Fitting a minibinder to a DUF1440 protein

A phenylalanine at the start of a helix was the most distinctive residue of this site, with side chains from two binder helices gathered around it. It belonged to our target, a DUF1440 domain-containing protein from an Actinomycetes bacterium. The structures and binding outcomes here were all computed, not measured.

The target sequence, possibly one domain of the protein: MERKRERAAAAGALAALAWAAAEPFDEVVLRTGYSDVALLGKSVTRSWLWWPIGMVAHAANGAAFGIGVAAVAGHSSLPVRKLAFRLAMVEHVLSFPFAGLADRKHPARGMKGVKPVFTFRGFVQATWRHALFGAVLGRLLEHAERRSRS

The starting minibinder, 66 residues long: DEDEEEKAAEFVAGFISFLTKRLLSDDDNDEDDRESFREAYRPLVEIVLNDDALDEFEKAFISALS

Computed backbone of the complex, before any changes:
């Protein structure tokens, strides 16, 4: 049980790192100024420390999500890969309507990496990022399942 | 079911086409942006709630990465 939870956390953190790595590229392609890492880090500090704090927080969020998917997988007949993709996309559609709150209330709103996200381009960006995260997480959880059976 | 999978694929293709056409549009303003968001959000919710459509969306996403 504990090893399964640790592998799920690692999978979630790695999927979050894939998300973070994609941010500089999709910001250019979609012409946005939004980074989850910046949102999280700049909620705490305006100093250069926003970057490591944001990265740790983002990876921790991913780890928690990975653990949550693995927990749900014990109650689902779906392959864990498909469950991960579905749950990531469900989280996206449930959470995105609240993006306007961040745009209005975030202490660093309007700064680099924290431009408004409750927009059409922000929605497309969030859709692509959640799809990437869910696809990566699903593959990592599927791989972890195969290793635990061997 | 083949018919359900084909309908789902057509719906997903239409969704992606809508996003692409809107992204390439030069005539953006705040009201058009909000309307486009609403027009994108509803079909995405429908995709997420439909097993065949979500599978087609994932397949399209993975194909685009290959």
């Amino acid at each position: 049980m504990e090893r399964k939870r640790e592998r799920a956390a690692a999978a979630g953190a790695l999927a979050a790192l894939a998300w973070a790595a994609a941010e500089p590229f999709d910001e250019v392609v979609l012409r946005t100024g939004y980074s989850d890492v910046a949102l999280l880090g700049k909620s705490v500090t305006r100093s250069w420390l926003w970057w490591p704090i944001g990265m740790v927080a983002h990876a921790a969020n991913g780890a928690a999500f990975g653990i949550g998917v693995a927990a749900v997988a014990g109650h689902s007949s779906l392959p864990v890969r498909k469950l991960a993709f579905r749950l990531a996309m469900v989280e996206h559609v449930l959470s995105f309507p609240f993006a306007g709150l961040a745009d209005r209330k975030h202490p660093a709103r309007g700064m680099k990496g924290v431009k408004p996200v409750f927009t059409f381009r922000g929605f497309v960006q969030a859709t692509w990022r959640h799809a990437l995260f869910g696809a990566v997480l699903g593959r990592l959880l599927e791989h972890a399942e195969r290793r635990s059976r061997s | 079911d083949e018919d359900e999978e084909e309908k789902a694929a057509e719906f997903v293709a239409g969704f992606i086409s809508f996003l692409t056409k809107r992204l390439l549009s030069d005539d953006d303003n705040d009201e058009d942006d909000r309307e486009s968001f609403r027009e994108a959000y509803r079909p995405l919710v429908e995709i997420v709630l439909n097993d065949d459509a979500l599978d087609e969306f994932e397949k399209a996403f993975i194909s685009a990465l290959s």

That phenylalanine was Phe120. The binder's first helix lay against it, the second continued across the target's Phe123 and Val93, and the third covered Phe85 and Trp128 while pairing acidic side chains with Arg81, Lys82 and Arg86. As we go, edited residues are always the binder's, and the residues they touched are the target's. The starting design served as the current lead.

The first candidate had threonine in place of Arg22, which touched Phe120, glutamate in place of Arg34, which had no steady partner, and leucine in place of Phe37, which met Phe96, Phe118 and Phe123. Relative to the current lead, it was predicted to be a far poorer binder. Thr22 contacted the target's Leu30 and Arg31, and Leu37 added Thr119 and Phe120. The binder's Leu19 and Leu23 both left Phe120, suggesting an unfavorable shift of the first helix.

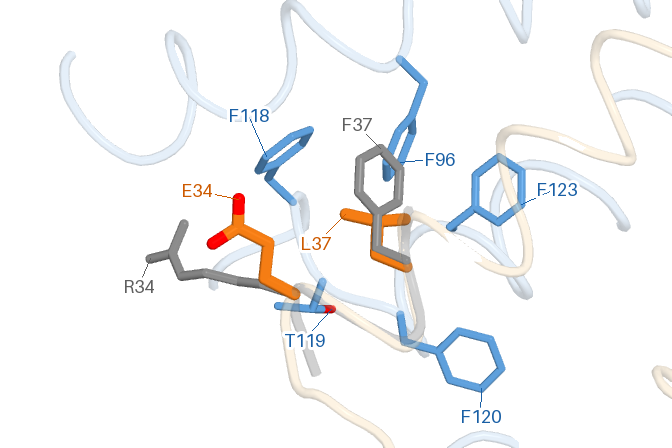
Leucine in place of Phe37 and glutamate in place of Arg34, with old side chains gray, new ones orange, and target residues including Phe96 and Phe123 blue. Here and below, any dashes link polar atoms that lie close in one sampled model; some don't hold up in repeat predictions, and the text doesn't count them.

Next came isoleucine in place of Leu19, on Phe120, alanine in place of Leu44, among Met89, Val93, Phe123 and Thr127, and methionine in place of Phe61, against Trp128, Ala131, Leu132 and Ala135. With these edits, predicted binding declined sharply. No reliable complex emerged, perhaps because two hydrophobic patches lost bulk together.

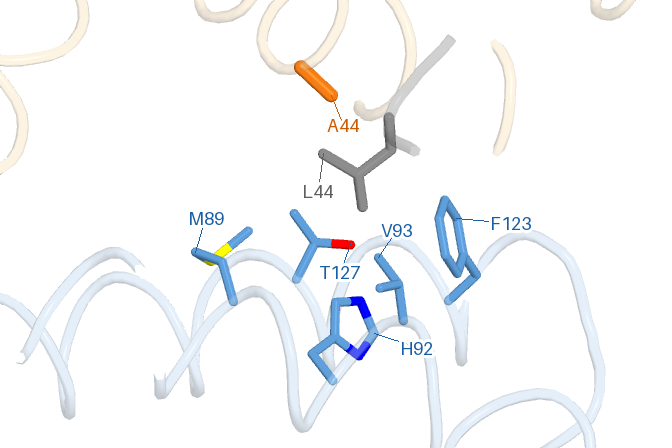
Alanine in place of Leu44, overlaid on the lead's pose, with target Met89, Val93 and Phe123.

Another candidate put isoleucine in place of Leu23, which touched the target's Leu30, Phe120, Arg121 and Val124, and alanine in place of Ser25, a loop residue without steady contacts. It added phenylalanine in place of Leu54, on Phe85 and Arg86, and lysine in place of Glu58, Arg81's salt-bridge partner. Predicted affinity was severely compromised, and the binder's position was uncertain. Lysine facing arginine may have contributed repulsion.

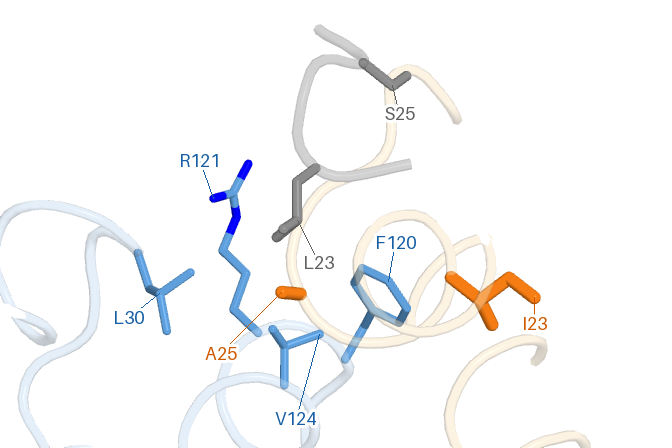
Isoleucine in place of Leu23 and alanine in place of Ser25, overlaid on the lead's pose, with target Phe120 and Arg121.

Aspartate in place of Leu23, by Phe120, and valine in place of Phe61, by Trp128, came with phenylalanine in place of Tyr41 and isoleucine in place of Val45, both on Val93. Built from the current lead, this candidate was modelled as much the weaker binder. It found no dependable placement, so contacts could not identify the cause.

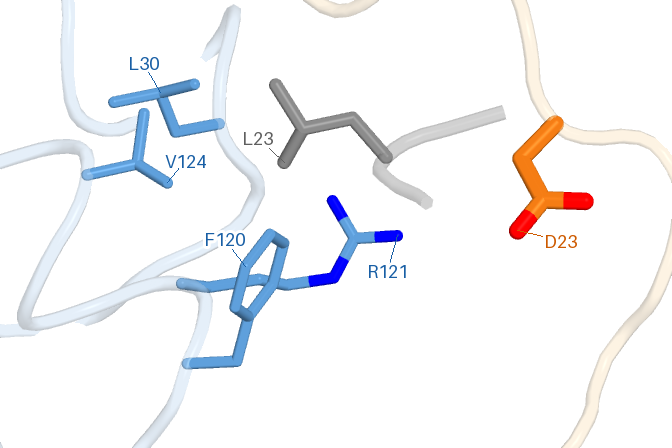
Aspartate in place of Leu23, overlaid on the lead's pose, with target Leu30, Phe120 and Arg121.

Then came alanine in place of Phe18, which grazed Phe120, leucine in place of the noncontacting Asp28, lysine in place of Leu54, on Phe85, and arginine in place of Phe61, on Trp128. Introducing them was predicted to lower binding greatly. No convincing complex formed, plausibly because positive charges suited neither the oily surface nor its basic rim.

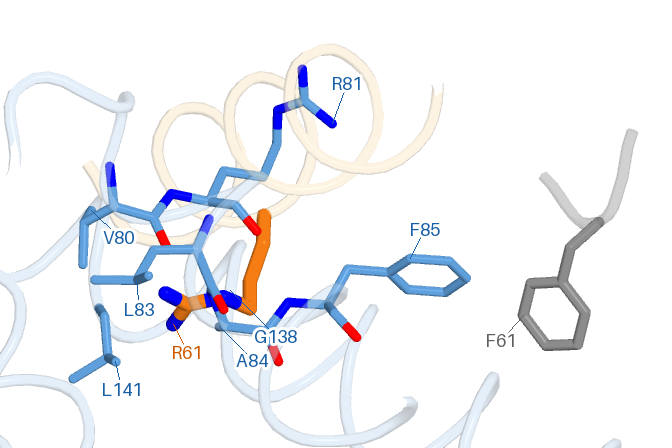
Arginine in place of Phe61, overlaid on the lead's pose, with target Arg81, Ala84 and Phe85.

The following candidate had threonine in place of Ala40, against Phe120 and Phe123, valine in place of Asp51, paired with Arg86, and aspartate in place of Glu58, paired with Arg81. These made a far poorer predicted binder than the current lead, with no settled orientation. Removing one acid and shortening another may have weakened charge pairing.

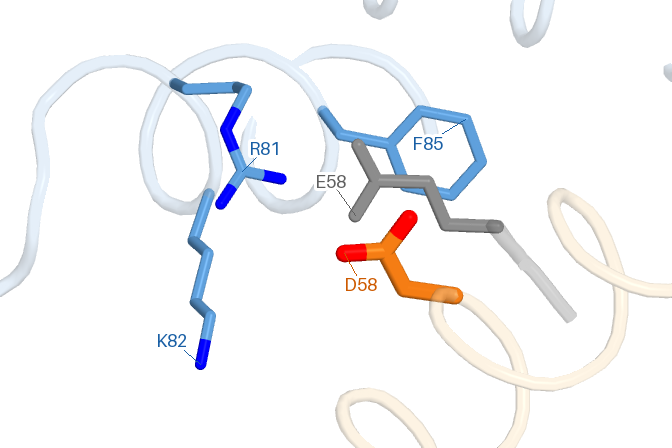
Aspartate in place of Glu58, with target Arg81, Lys82 and Phe85.

Isoleucine in place of Leu23, by Phe120 and Val124, returned alongside isoleucine in place of Val48, on Met89 and Val90, and lysine in place of Asp51, Arg86's partner. When these went in, computed binding fell steeply. Ile23 lost Val124, Ile48 gained Val93, and Lys51 met Arg86 through a backbone hydrogen bond but no salt bridge. Both the charge reversal and looser packing could have mattered.

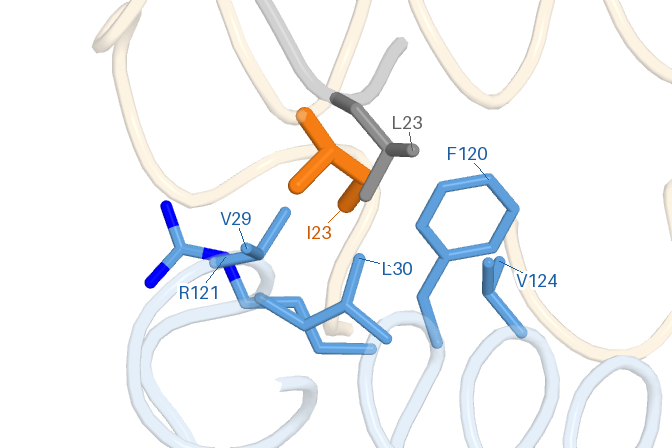
Isoleucine in place of Leu23, with target Leu30, Phe120 and Val124.

In the first helix, a candidate carried lysine in place of Phe18, histidine in place of Arg22 and phenylalanine in place of Leu23, all of which had at least brushed Phe120. Modelled affinity suffered badly. Phe23 reached the target's Arg31 but left Phe120 and Val124, and the binder's Ala40 also lost Phe120. The larger ring may have displaced the binder.

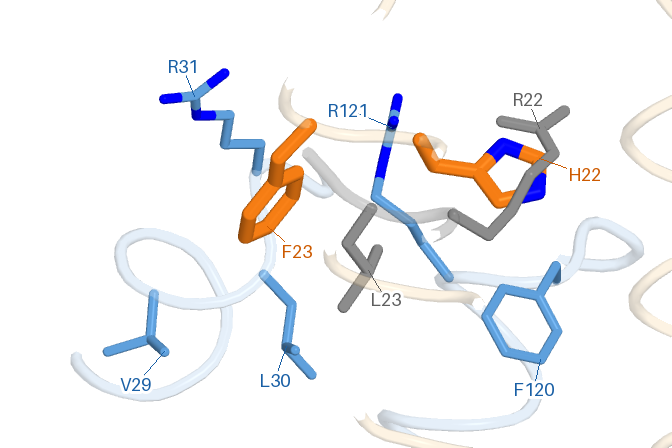
Phenylalanine in place of Leu23 and histidine in place of Arg22, with the old binder overlaid on the new pose, beside target Arg31 and Phe120.

Next were lysine in place of Arg22 and asparagine in place of Ser36, both on Phe120, and valine in place of Leu44, between Met89 and Phe123. This candidate was predicted to be about as strong as the current lead, and was not kept. Val44 touched only Phe123, while Lys22 and Asn36 stayed on Phe120. Apparently leucine's wider reach was dispensable here.

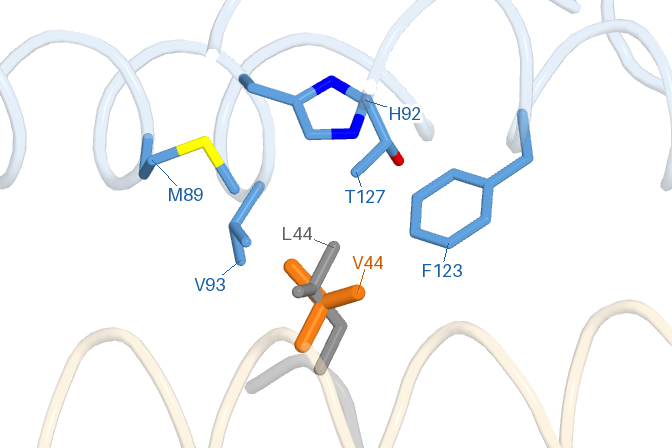
Valine in place of Leu44, with target Met89, Val93 and Phe123.

Valine in place of Ala40, on Phe120, and valine in place of Phe61, on Trp128, accompanied aspartate in place of Leu54 and histidine in place of Phe57, both on Phe85. Introducing them lowered expected binding drastically and left the arrangement unresolved. The third helix had probably surrendered too much hydrophobic surface.

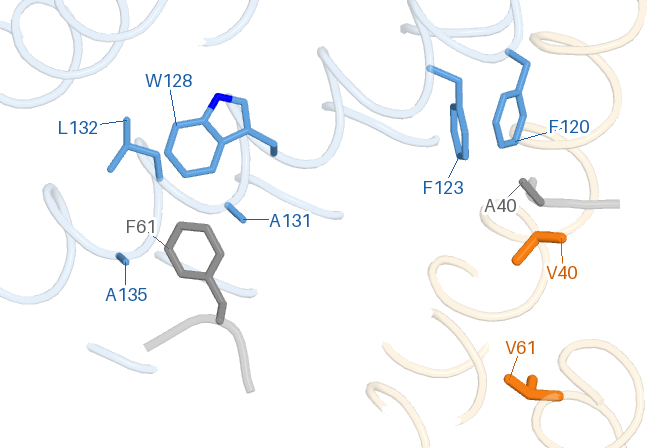
Valine in place of both Phe61 and Ala40, overlaid on the lead's pose, with target Phe120, Phe123 and Trp128.

Another candidate combined serine in place of the noncontacting Asp1, alanine in place of Ser36, on Phe120, leucine in place of Phe37, among Phe96, Phe118 and Phe123, and methionine in place of Leu44, by Met89. These made a better predicted binder, which became the current lead. Ala36 kept Phe120, Leu37 added Thr119 and Phe120, and Met44 lay on Met89 and Phe123. The second helix may have fitted the aromatic cluster better, though no edit could be credited alone. Notice that the same leucine had appeared in the first candidate, with a very different result.

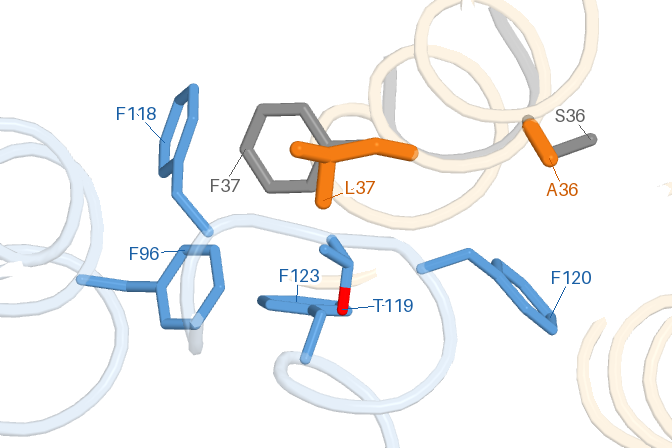
Leucine in place of Phe37 and alanine in place of Ser36, with target Phe96, Phe118, Phe120 and Phe123.

Onto that lead went asparagine in place of Leu37, in the aromatic cluster, methionine in place of both Phe57 and Glu58, on Phe85, and tyrosine in place of Ile62, which skimmed Ala135 and Arg139. Predicted binding dropped heavily, and the binder could not be placed reliably. Burying a polar amide among phenylalanines was one likely cost.

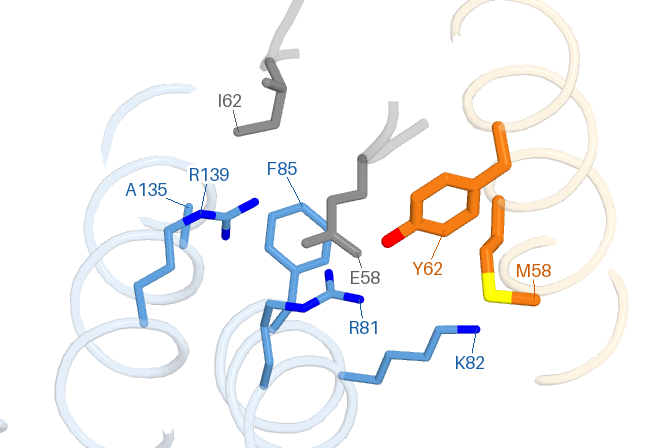
Tyrosine in place of Ile62 and methionine in place of Glu58, overlaid on the lead's pose, with target Phe85 and Arg139.

Then came isoleucine in place of Leu23 and arginine in place of Leu37, both on Phe120, glutamate in place of Asp55, paired with Lys82, and glutamine in place of Leu65, on Trp128. Computed affinity was greatly reduced, with no trustworthy interface. Charged or polar groups at formerly oily contacts may have been responsible.

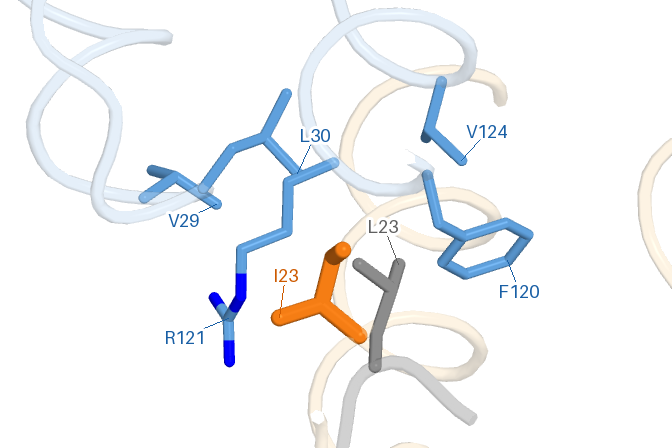
Isoleucine in place of Leu23, with target Leu30, Phe120 and Arg121.

The next candidate had glutamine in place of Ala36, on Phe120, and, around Phe85, alanine in place of both Leu54 and Phe57 and glutamine in place of Glu58. It was predicted to be much weaker than the current lead and had no clear docking position. The alanines probably left Phe85 poorly covered.

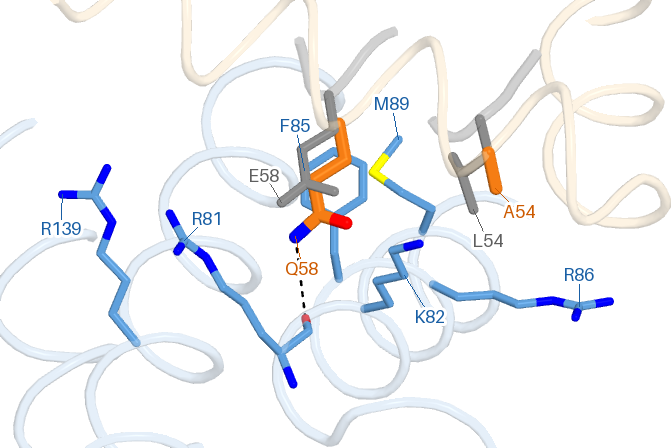
Glutamine in place of Glu58 and alanine in place of Leu54, with target Phe85, Arg86 and Met89.

Serine in place of Asp32 and methionine in place of Pro43, neither in steady contact, joined valine in place of Leu65, on Trp128. Introducing them raised predicted binding, and this became the current lead. Val65 kept Trp128, while Ser32 and Met43 still had no steady partners. Elsewhere, the binder's Met44 reached His92, Phe61 regained Ala135, and Ile62 met Arg139. Proline disrupts helical hydrogen bonding, so its removal may have helped the second helix settle, although that edit was not tested alone.

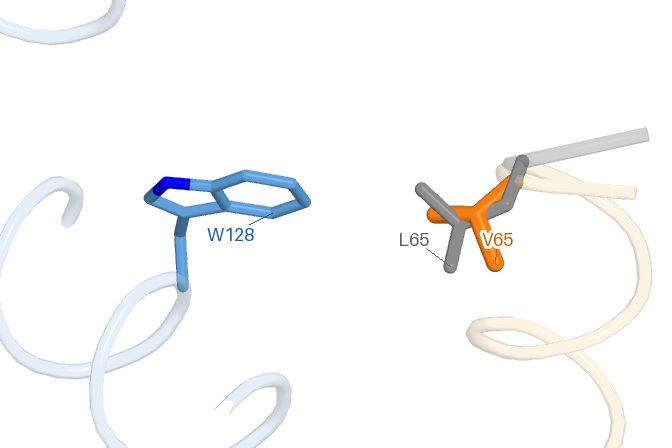
Valine in place of Leu65, with target Trp128.

This lead received isoleucine in place of Ala40, against Phe120 and Phe123, methionine in place of Tyr41, hydrogen-bonded to Val93's backbone, and phenylalanine in place of Asp55, paired with Lys82. The result was a far poorer predicted binder with an undetermined placement. Crowding at position 40 and the loss of an acid were both plausible causes.

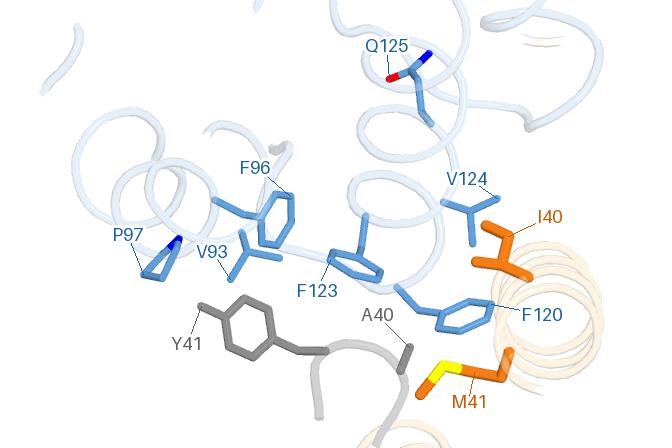
Methionine in place of Tyr41 and isoleucine in place of Ala40, overlaid on the lead's pose, with target Val93, Phe120 and Phe123.

Aspartate in place of Leu23, by Phe120, and valine in place of Phe61, by Trp128, reappeared with tyrosine in place of Phe57 and asparagine in place of Glu58, both on Phe85. With these edits, modelled binding declined. Asp23 formed a salt bridge with Arg121, Tyr57 reached Thr127 and Ala131, and Asn58 hydrogen-bonded to Arg139. But Val61 held only Ala131, and the binder's Asp55 lost Lys82. The new polar links seemingly did not repay the lost packing.

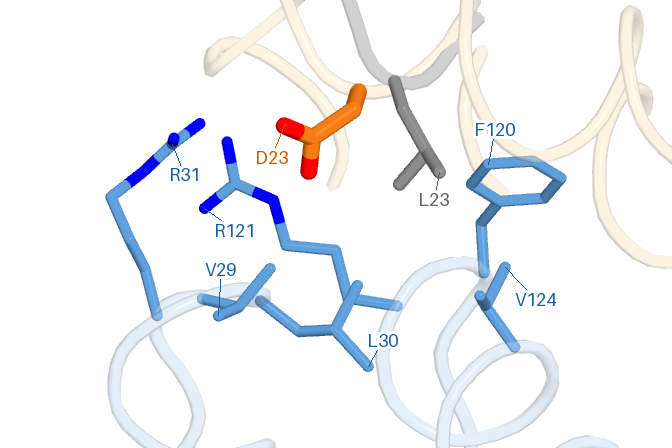
Aspartate in place of Leu23, with target Leu30, Phe120 and Arg121.

Another candidate had glycine in place of Ala36, on Phe120, glutamine in place of Tyr41, on Val93, Pro97 and Phe123, and alanine in place of the noncontacting Glu56. Predicted affinity was essentially unaltered, and the current lead stayed. Gly36 only grazed Phe120 and Gln41 kept just Phe123, but the binder's Met44 picked up Val93, perhaps compensating.

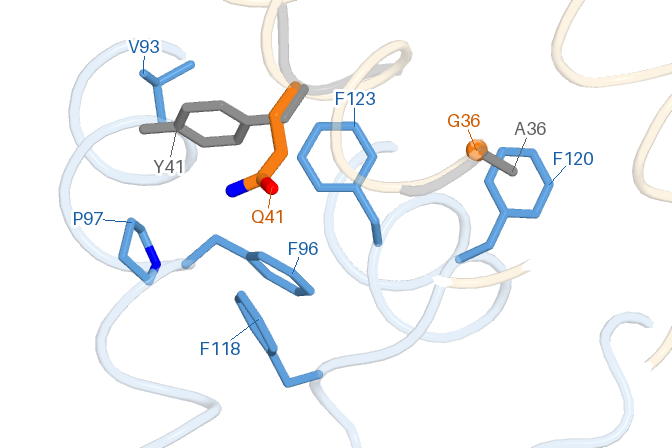
Glutamine in place of Tyr41 and glycine in place of Ala36, with target Val93, Phe120 and Phe123.

The best design overall therefore carried Ser1, Ala36, Leu37 and Met44 from one candidate, and Ser32, Met43 and Val65 from another. It was predicted to bind far better than the start.

Its sequence was: SEDEEEKAAEFVAGFISFLTKRLLSDDDNDESDREALREAYRMMVEIVLNDDALDEFEKAFISAVS

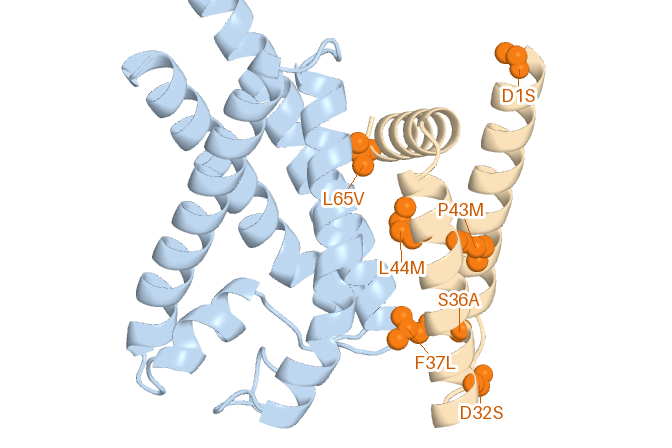
The final complex, with the target pale blue, the binder pale orange, and side chains that differ from the start as orange spheres.

So what did this target want? The predictions favored a hydrophobic face edged with acids, bearing in mind that edits always came in groups. Around the target's Phe120 and Phe123, that meant leucines at binder positions 23 and 37 and a small alanine at 40. Along the third helix, it meant Leu54 and Phe57 over the target's Phe85 and Met89, Phe61 and a nonpolar residue at 65 against Trp128, and Asp51 and Asp55 facing Arg86 and Lys82.

There appeared to be more freedom at binder positions 36, 41 and 44, where even the tyrosine's hydrogen bond could go, and the favored design had no proline at 43. The predictions went against combinations that enlarged position 40, replaced Leu23 or Phe61, put positive charge opposite the basic rim, or traded the main hydrophobic contacts for small or polar side chains.